Student: Which surface does this nanobody cover on its target, a bacterial four helix bundle protein?

Target: MKTFRDLKVWQKAHQLVIGVYKITKKFPSEERFGLTSQIRRSAASIPTNIVEGFKRRSNKEFAYFLNIADSSLEETKYHLILALDLGNINQKEYDELDEICSEIGRMLCGLQAKLKANTVSST

Starting nanobody: QVQLQESGGGLVQPGGSLRLSCAASGSISSIFAMGWYRQTPGNQRELVATISSRGMTYYADSLKGRFTISRENAENTVYLQMNSLKPEDTAIYYCKYYIPGGDGRIKPYWGQGTQVTVSS

A model of the two together, with the target as the first chain:
């Protein structure tokens, strides 16, 4: 694996960010500094923390940043629920993005588990 | 199965207060978020307030400052404290829980509803 772009979890997180920007373009202007800003920020934090962790020297530090990415994923899922419940997105748009979130969550969980196993063996 | 039961509704005079509660029972491993909706006849359910497992809250703009959502983590219970009630707050109030499925997808569960009536 040569760069963070080779990480499937990063590729999926990047896809999520693009999707969030697309659906939030049509949000009412009164959400510009509210829900629009909040969901874009939380979604973008996911791939950002994956990249930050990837460049770390130890698996323990990488796992730490993946945990931060997972927290940002949780926040993004909450904002998607709010967007649906407020009528800013429809059920189809929610289902598409929620599926991407679920995939990212499974990938983060698997990667963190793999890093824990390697950390134990390295000590 | 998940069962949700609201309580605390009733008849109250304008300016009065009520505290709604919603308890969840059944096989529940975790709760992602909880919330309250209300519905008047002929209208869609509208969001009143939500609270996430991490304590993030949202309130509908028109209700901010009069209503407070809170949760009791140990008992899978969500509360809605409603103060300074107005006749326009008259509605059926539903609780809603957001529970992760085995695939990681968040599924909604609804309560049966409790009537709140603010007499004019």

Tutor: A helical face with exposed tyrosine, isoleucine and leucine among charged, mostly acidic residues. The structures and binding effects all come from computation rather than measurement. Numbering runs sequentially along each chain, without an antibody scheme.

Student: What does Pro100Glu in CDR3 do?

Tutor: Predicted affinity falls. Proline has no steady contact, while glutamate grazes target Gln38 in a different pose. Replacing a rigid proline may change the loop's shape.

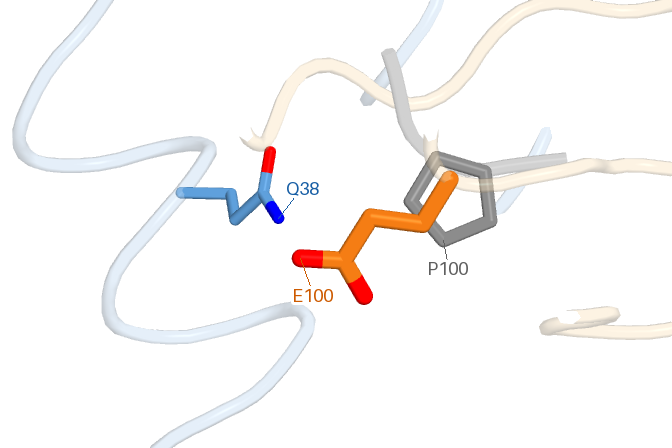
Pro100Glu near target Gln38, with the old binder laid onto the new pose, the old side chain gray, the new orange and target residues blue. These views use one predicted model apiece and draw its polar contacts as dashes; some don't hold up in repeat predictions, and the text doesn't count them.

Student: And Ser30Arg in CDR1 with Asp103Asn in CDR3?

Tutor: A predicted gain, making this the running best. Ser30 has no lasting contact, whereas arginine forms a salt bridge with target Glu74. Position 103 keeps its backbone hydrogen bond to target Arg106. Both substitutions make the binder more positive, which plausibly suits this face, but neither is isolated.

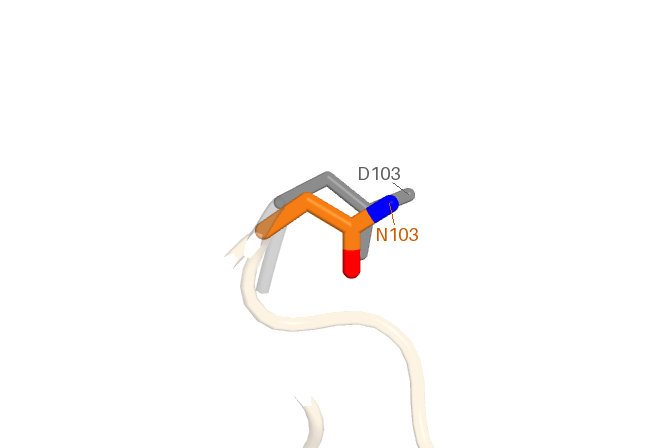
Asp103Asn, with no target residue close enough to draw.

Student: What about Ile51Leu and Tyr58Asp in CDR2?

Tutor: Together they are expected to hurt. Either residue at 51 only brushes target Tyr78. Tyr58 lies against target Leu82 and Leu86; aspartate hydrogen-bonds to Tyr78 but loses Leu86. A short, charged group probably covers leucines poorly.

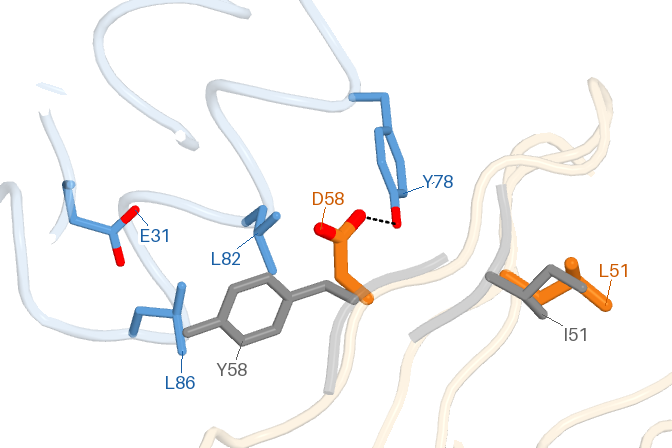
Ile51Leu and Tyr58Asp with target Tyr78, Leu82 and Leu86.

Student: How does Ala33Glu in CDR1 fare?

Tutor: Predicted affinity decreases sharply. Alanine rests against target Tyr78, and glutamate leaves no reliable pose. There may be little room for a larger, charged group.

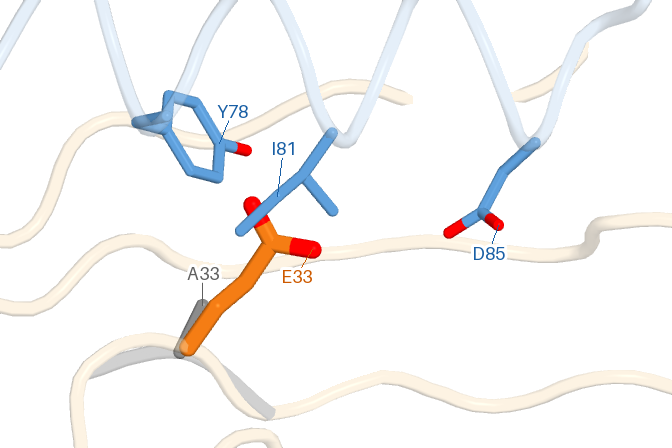
Ala33Glu laid onto the earlier pose, with target Tyr78, Ile81 and Asp85.

Student: And Ile106Thr in CDR3?

Tutor: Predicted affinity rises, so it is carried forward. Isoleucine leans on target Lys77 and Ile81; threonine hydrogen-bonds to Lys77 and Asp98, also engaging Asp98 through the backbone. A hydroxyl seems to suit these charged neighbors. Binder Arg30 also reaches target Asp70 and binder Ser53 bonds to Glu74, though binder Phe32 and Leu47 lose some packing.

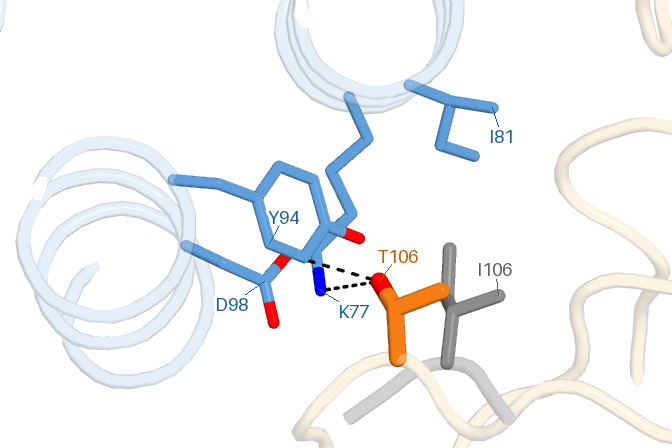
Ile106Thr with target Lys77, Ile81 and Asp98.

Student: What happens with Asn103Val?

Tutor: A large predicted loss. The backbone hydrogen bond to target Arg106 dwindles to a glancing contact, and binder Arg30 loses its bridge to Glu74. Branched valine may disfavor the loop shape that asparagine allows.

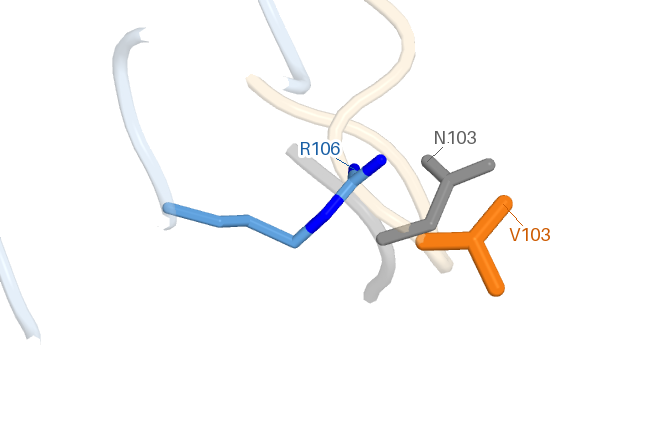
Asn103Val with target Arg106.

Student: And Tyr98Leu in CDR3?

Tutor: That is expected to hurt badly. Tyrosine covers target Ile81 and hydrogen-bonds to Asp85; with leucine, the pose becomes uncertain. Leucine has neither ring nor hydroxyl, so greasiness alone appears insufficient.

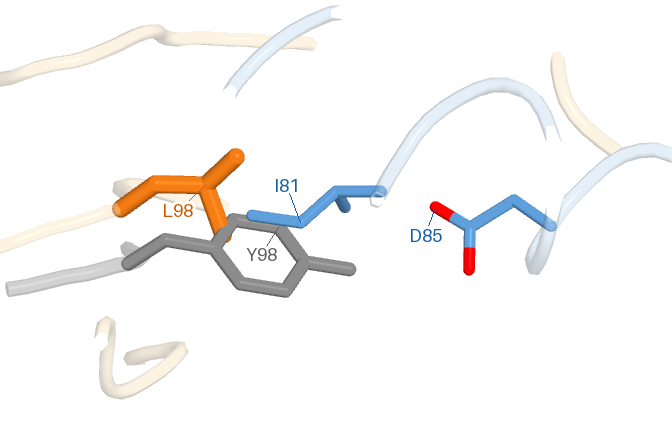
Tyr98Leu with target Ile81 and Asp85.

Student: What about Ser52Val in CDR2?

Tutor: Predicted affinity falls steeply. Serine sits against target Tyr78, and the valine variant has no dependable placement. Branching may crowd that ring.

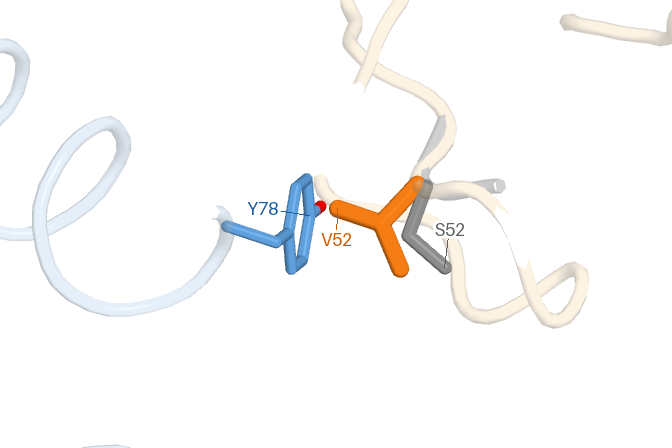
Ser52Val laid onto the earlier pose, with target Tyr78.

Student: And Thr57Val in CDR2 with Arg105Leu in CDR3?

Tutor: Predicted affinity decreases. Position 57 only skims target Tyr78 either way. Arg105 forms salt bridges with target Asp95, Asp98 and Glu99; leucine merely touches Asp98 and Glu99. Losing charge pairing is the likelier cause, though the substitutions come together.

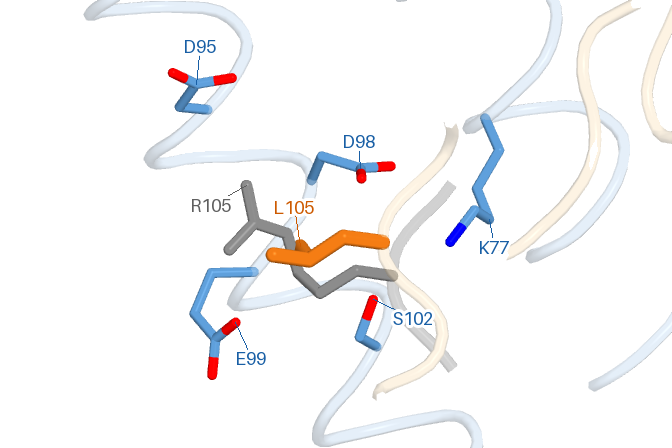
Arg105Leu with target Asp95, Asp98 and Glu99.

Student: How do Phe32Trp in CDR1 and Gly104Thr in CDR3 fare?

Tutor: They bring a large predicted loss. Tryptophan touches target Glu74 and Lys77, as phenylalanine does. Threonine keeps glycine's backbone hydrogen bond to target Ser102 but drops the bond to Lys77. Extra bulk or a strained loop could be responsible.

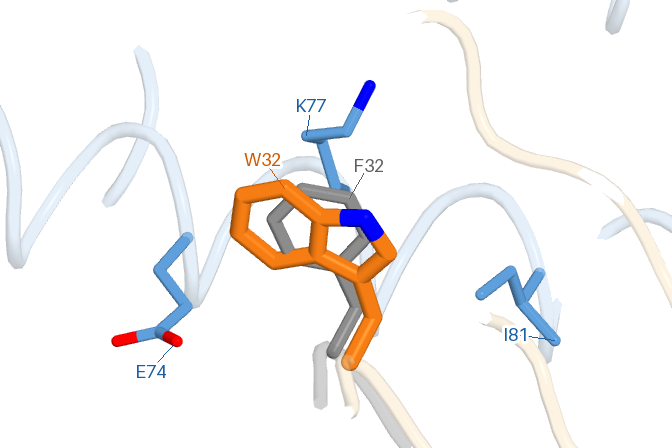
Phe32Trp with target Glu74, Lys77 and Ile81.

Student: What about Tyr58Ser with Arg105Leu?

Tutor: Predicted affinity drops sharply. No trustworthy pose remains once the ring over target Leu82 and Leu86 and the charge facing the acidic patch are both removed. This is worse than the earlier pair containing Arg105Leu, suggesting that Tyr58 contributes too.

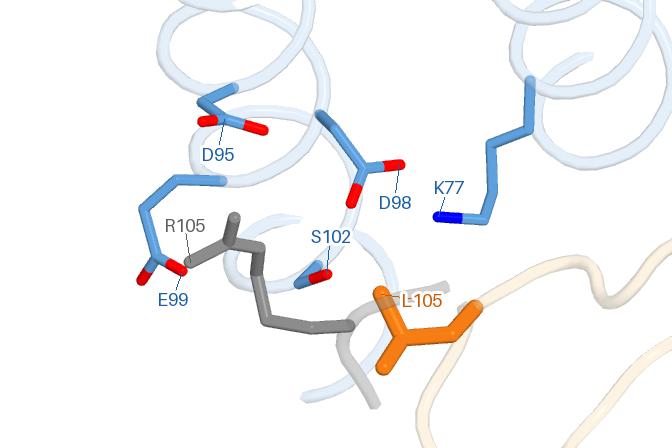
Arg105Leu with target Asp95, Asp98 and Glu99.

Student: And Phe32Ile with Arg54Lys in CDR2?

Tutor: The pair is expected to help and joins the running best. Isoleucine keeps contact with target Glu74 and Lys77 and adds Tyr78. Arg54 has no steady partner by now, whereas lysine hydrogen-bonds to target Ser71 and touches Glu75. Either could fit better, even though binder 104 and 105 lose backbone bonds to target Ser102.

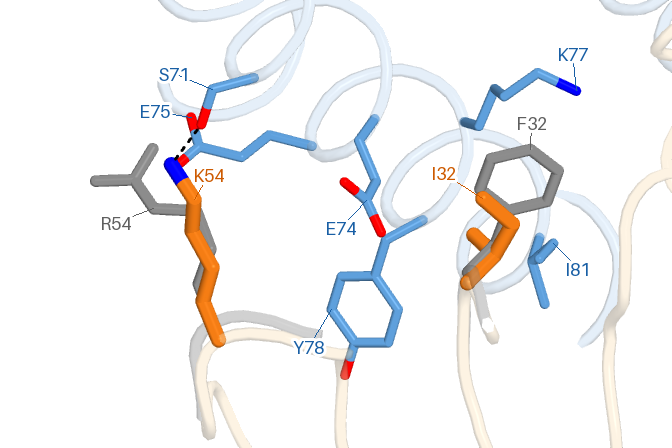
Phe32Ile and Arg54Lys with target Ser71, Glu74, Glu75, Lys77 and Tyr78.

Student: What does Pro100Glu do on this running best?

Tutor: Predicted affinity increases, and the substitution stays. Where proline has no stable contact, glutamate lies against target Lys77 and forms a salt bridge with it. Binder Ile32 also reaches target Ile81. Unlike in the first round, the acid finds a positive partner, perhaps because the intervening substitutions hold the loop differently.

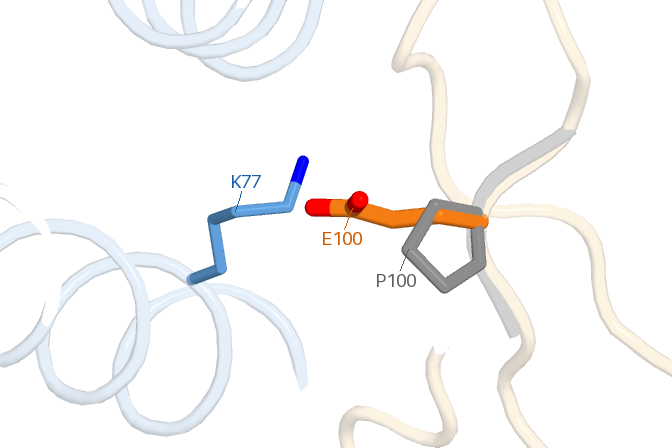
Pro100Glu with target Lys77.

Student: And Gly104Tyr?

Tutor: Predicted affinity is about unchanged, so glycine stays. Tyrosine keeps the backbone bond to target Lys77 and adds contact with target Ser102, Gly105, Arg106 and Cys109, while binder Glu100 loses its packing against Lys77. Position 104 can evidently hold a large side chain, but extra contacts need not help.

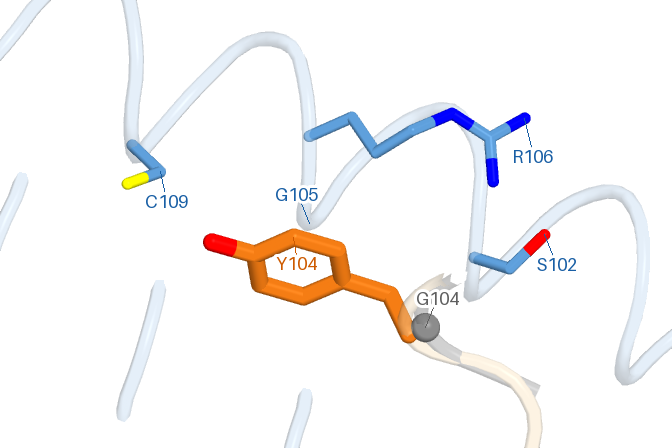
Gly104Tyr with target Ser102, Gly105, Arg106 and Cys109.

Student: What about Met56Arg and Tyr58Arg in CDR2?

Tutor: A large predicted loss follows. Methionine lies across target Glu75 and Tyr78, and tyrosine across Leu82 and Leu86; with the arginines, the binder cannot be placed confidently. Even on an acidic target, charge seems a poor replacement for hydrophobic cover.

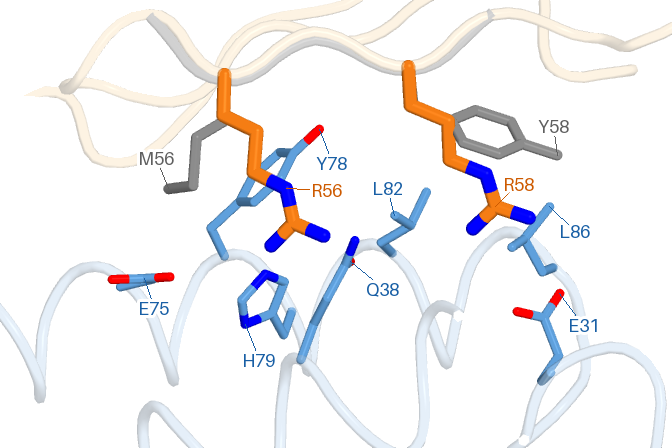
Met56Arg and Tyr58Arg laid onto the earlier pose, with target Glu75, Tyr78, Leu82 and Leu86.

Student: And Lys54Arg?

Tutor: Predicted affinity holds roughly level, and lysine remains. In the running best it bridges to target Glu74, while arginine just brushes Ser71. That bridge appears dispensable, hinting that Phe32Ile matters more in the earlier pair.

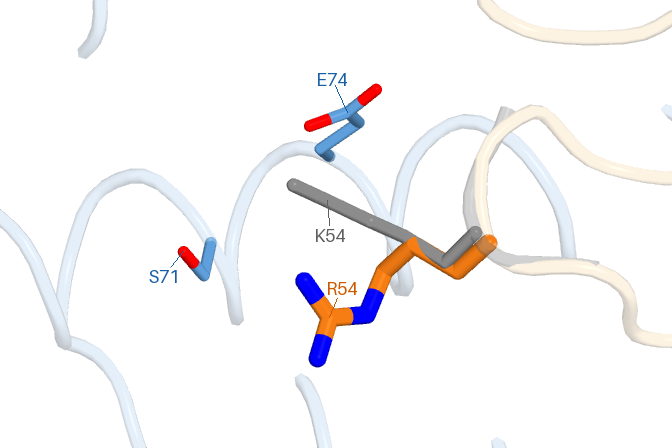
Lys54Arg with target Ser71 and Glu74.

Student: What happens with Asn103Asp and Thr106Ile?

Tutor: Restoring these starting residues is expected to hurt greatly. The pose changes, and position 103 loses its backbone bond to target Arg106. Position 106 trades hydrogen bonds with target Lys77 and Asp98 for contact with Gln38 and His79. This fits threonine helping to anchor the loop, without separating the substitutions.

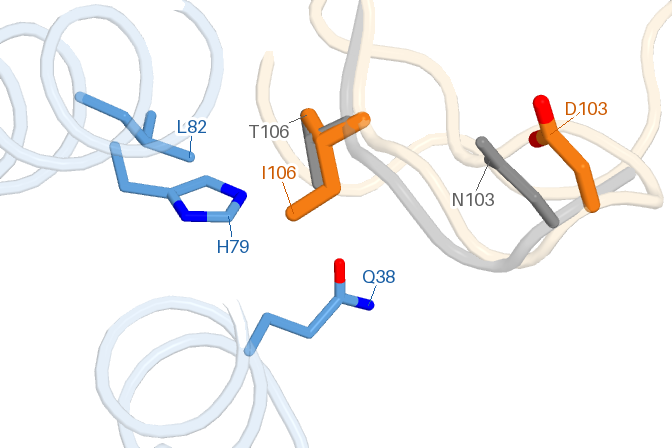
Asn103Asp and Thr106Ile with target Gln38, His79 and Leu82, the old binder laid onto the new pose.

Student: And Ser52His?

Tutor: Predicted affinity falls. Histidine keeps serine's contact with target Tyr78 and adds Glu74, but binder Arg30 loses its Glu74 bridge and binder Thr50 its packing against Tyr78. As with valine, a larger residue may crowd this spot.

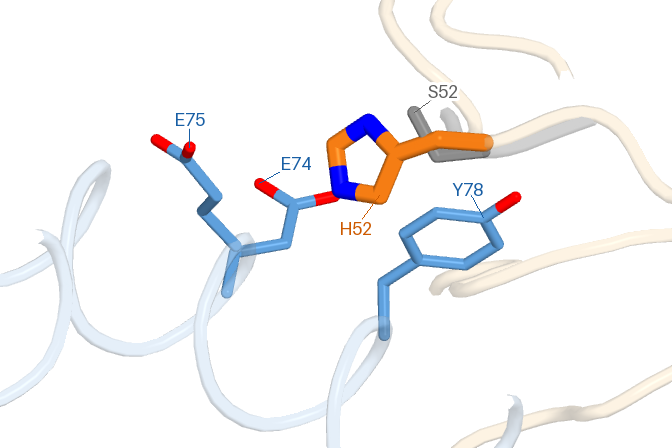
Ser52His with target Glu74, Glu75 and Tyr78.

Student: Which design is best overall?

Tutor: The one carrying Ser30Arg, Phe32Ile, Arg54Lys, Pro100Glu, Asp103Asn and Ile106Thr. It shows a large predicted gain over the start, with a confidently modelled interface.

Its sequence: QVQLQESGGGLVQPGGSLRLSCAASGSISRIIAMGWYRQTPGNQRELVATISSKGMTYYADSLKGRFTISRENAENTVYLQMNSLKPEDTAIYYCKYYIEGGNGRTKPYWGQGTQVTVSS

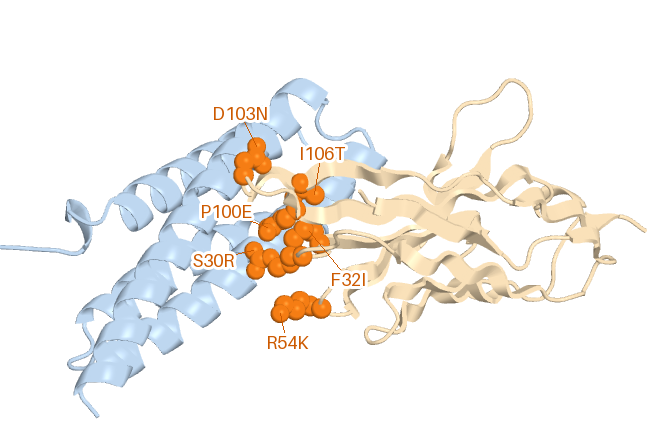
The whole final complex, target pale blue and binder pale orange, with side chains that differ from the start as orange spheres.

Student: So what does this target want from a binder?

Tutor: The predictions favor a snug, largely hydrophobic center. Small binder residues Ala33 and Ser52 meet target Tyr78, alongside Ile32, Thr50 and Met56. Binder Tyr58 covers the target's leucines, and binder Tyr98 offers a ring to Ile81 and a hydroxyl to Asp85.

Around that center, they favor matched charges and hydrogen bonds: binder Arg30 facing target Asp70 and Glu74, binder Arg105 facing Asp95, Asp98 and Glu99, and binder Thr106 between Lys77 and Asp98. Binder Glu100 helps when the loop presents it to target Lys77. Position 54 accepts lysine or arginine, and 104 glycine or tyrosine.

They disfavor enlarging binder 33 or 52, valine at 103 and leucine at 98. Judging from paired substitutions, they also disfavor charging 56 or 58, losing the ring at 58, and removing the positive charge at 105.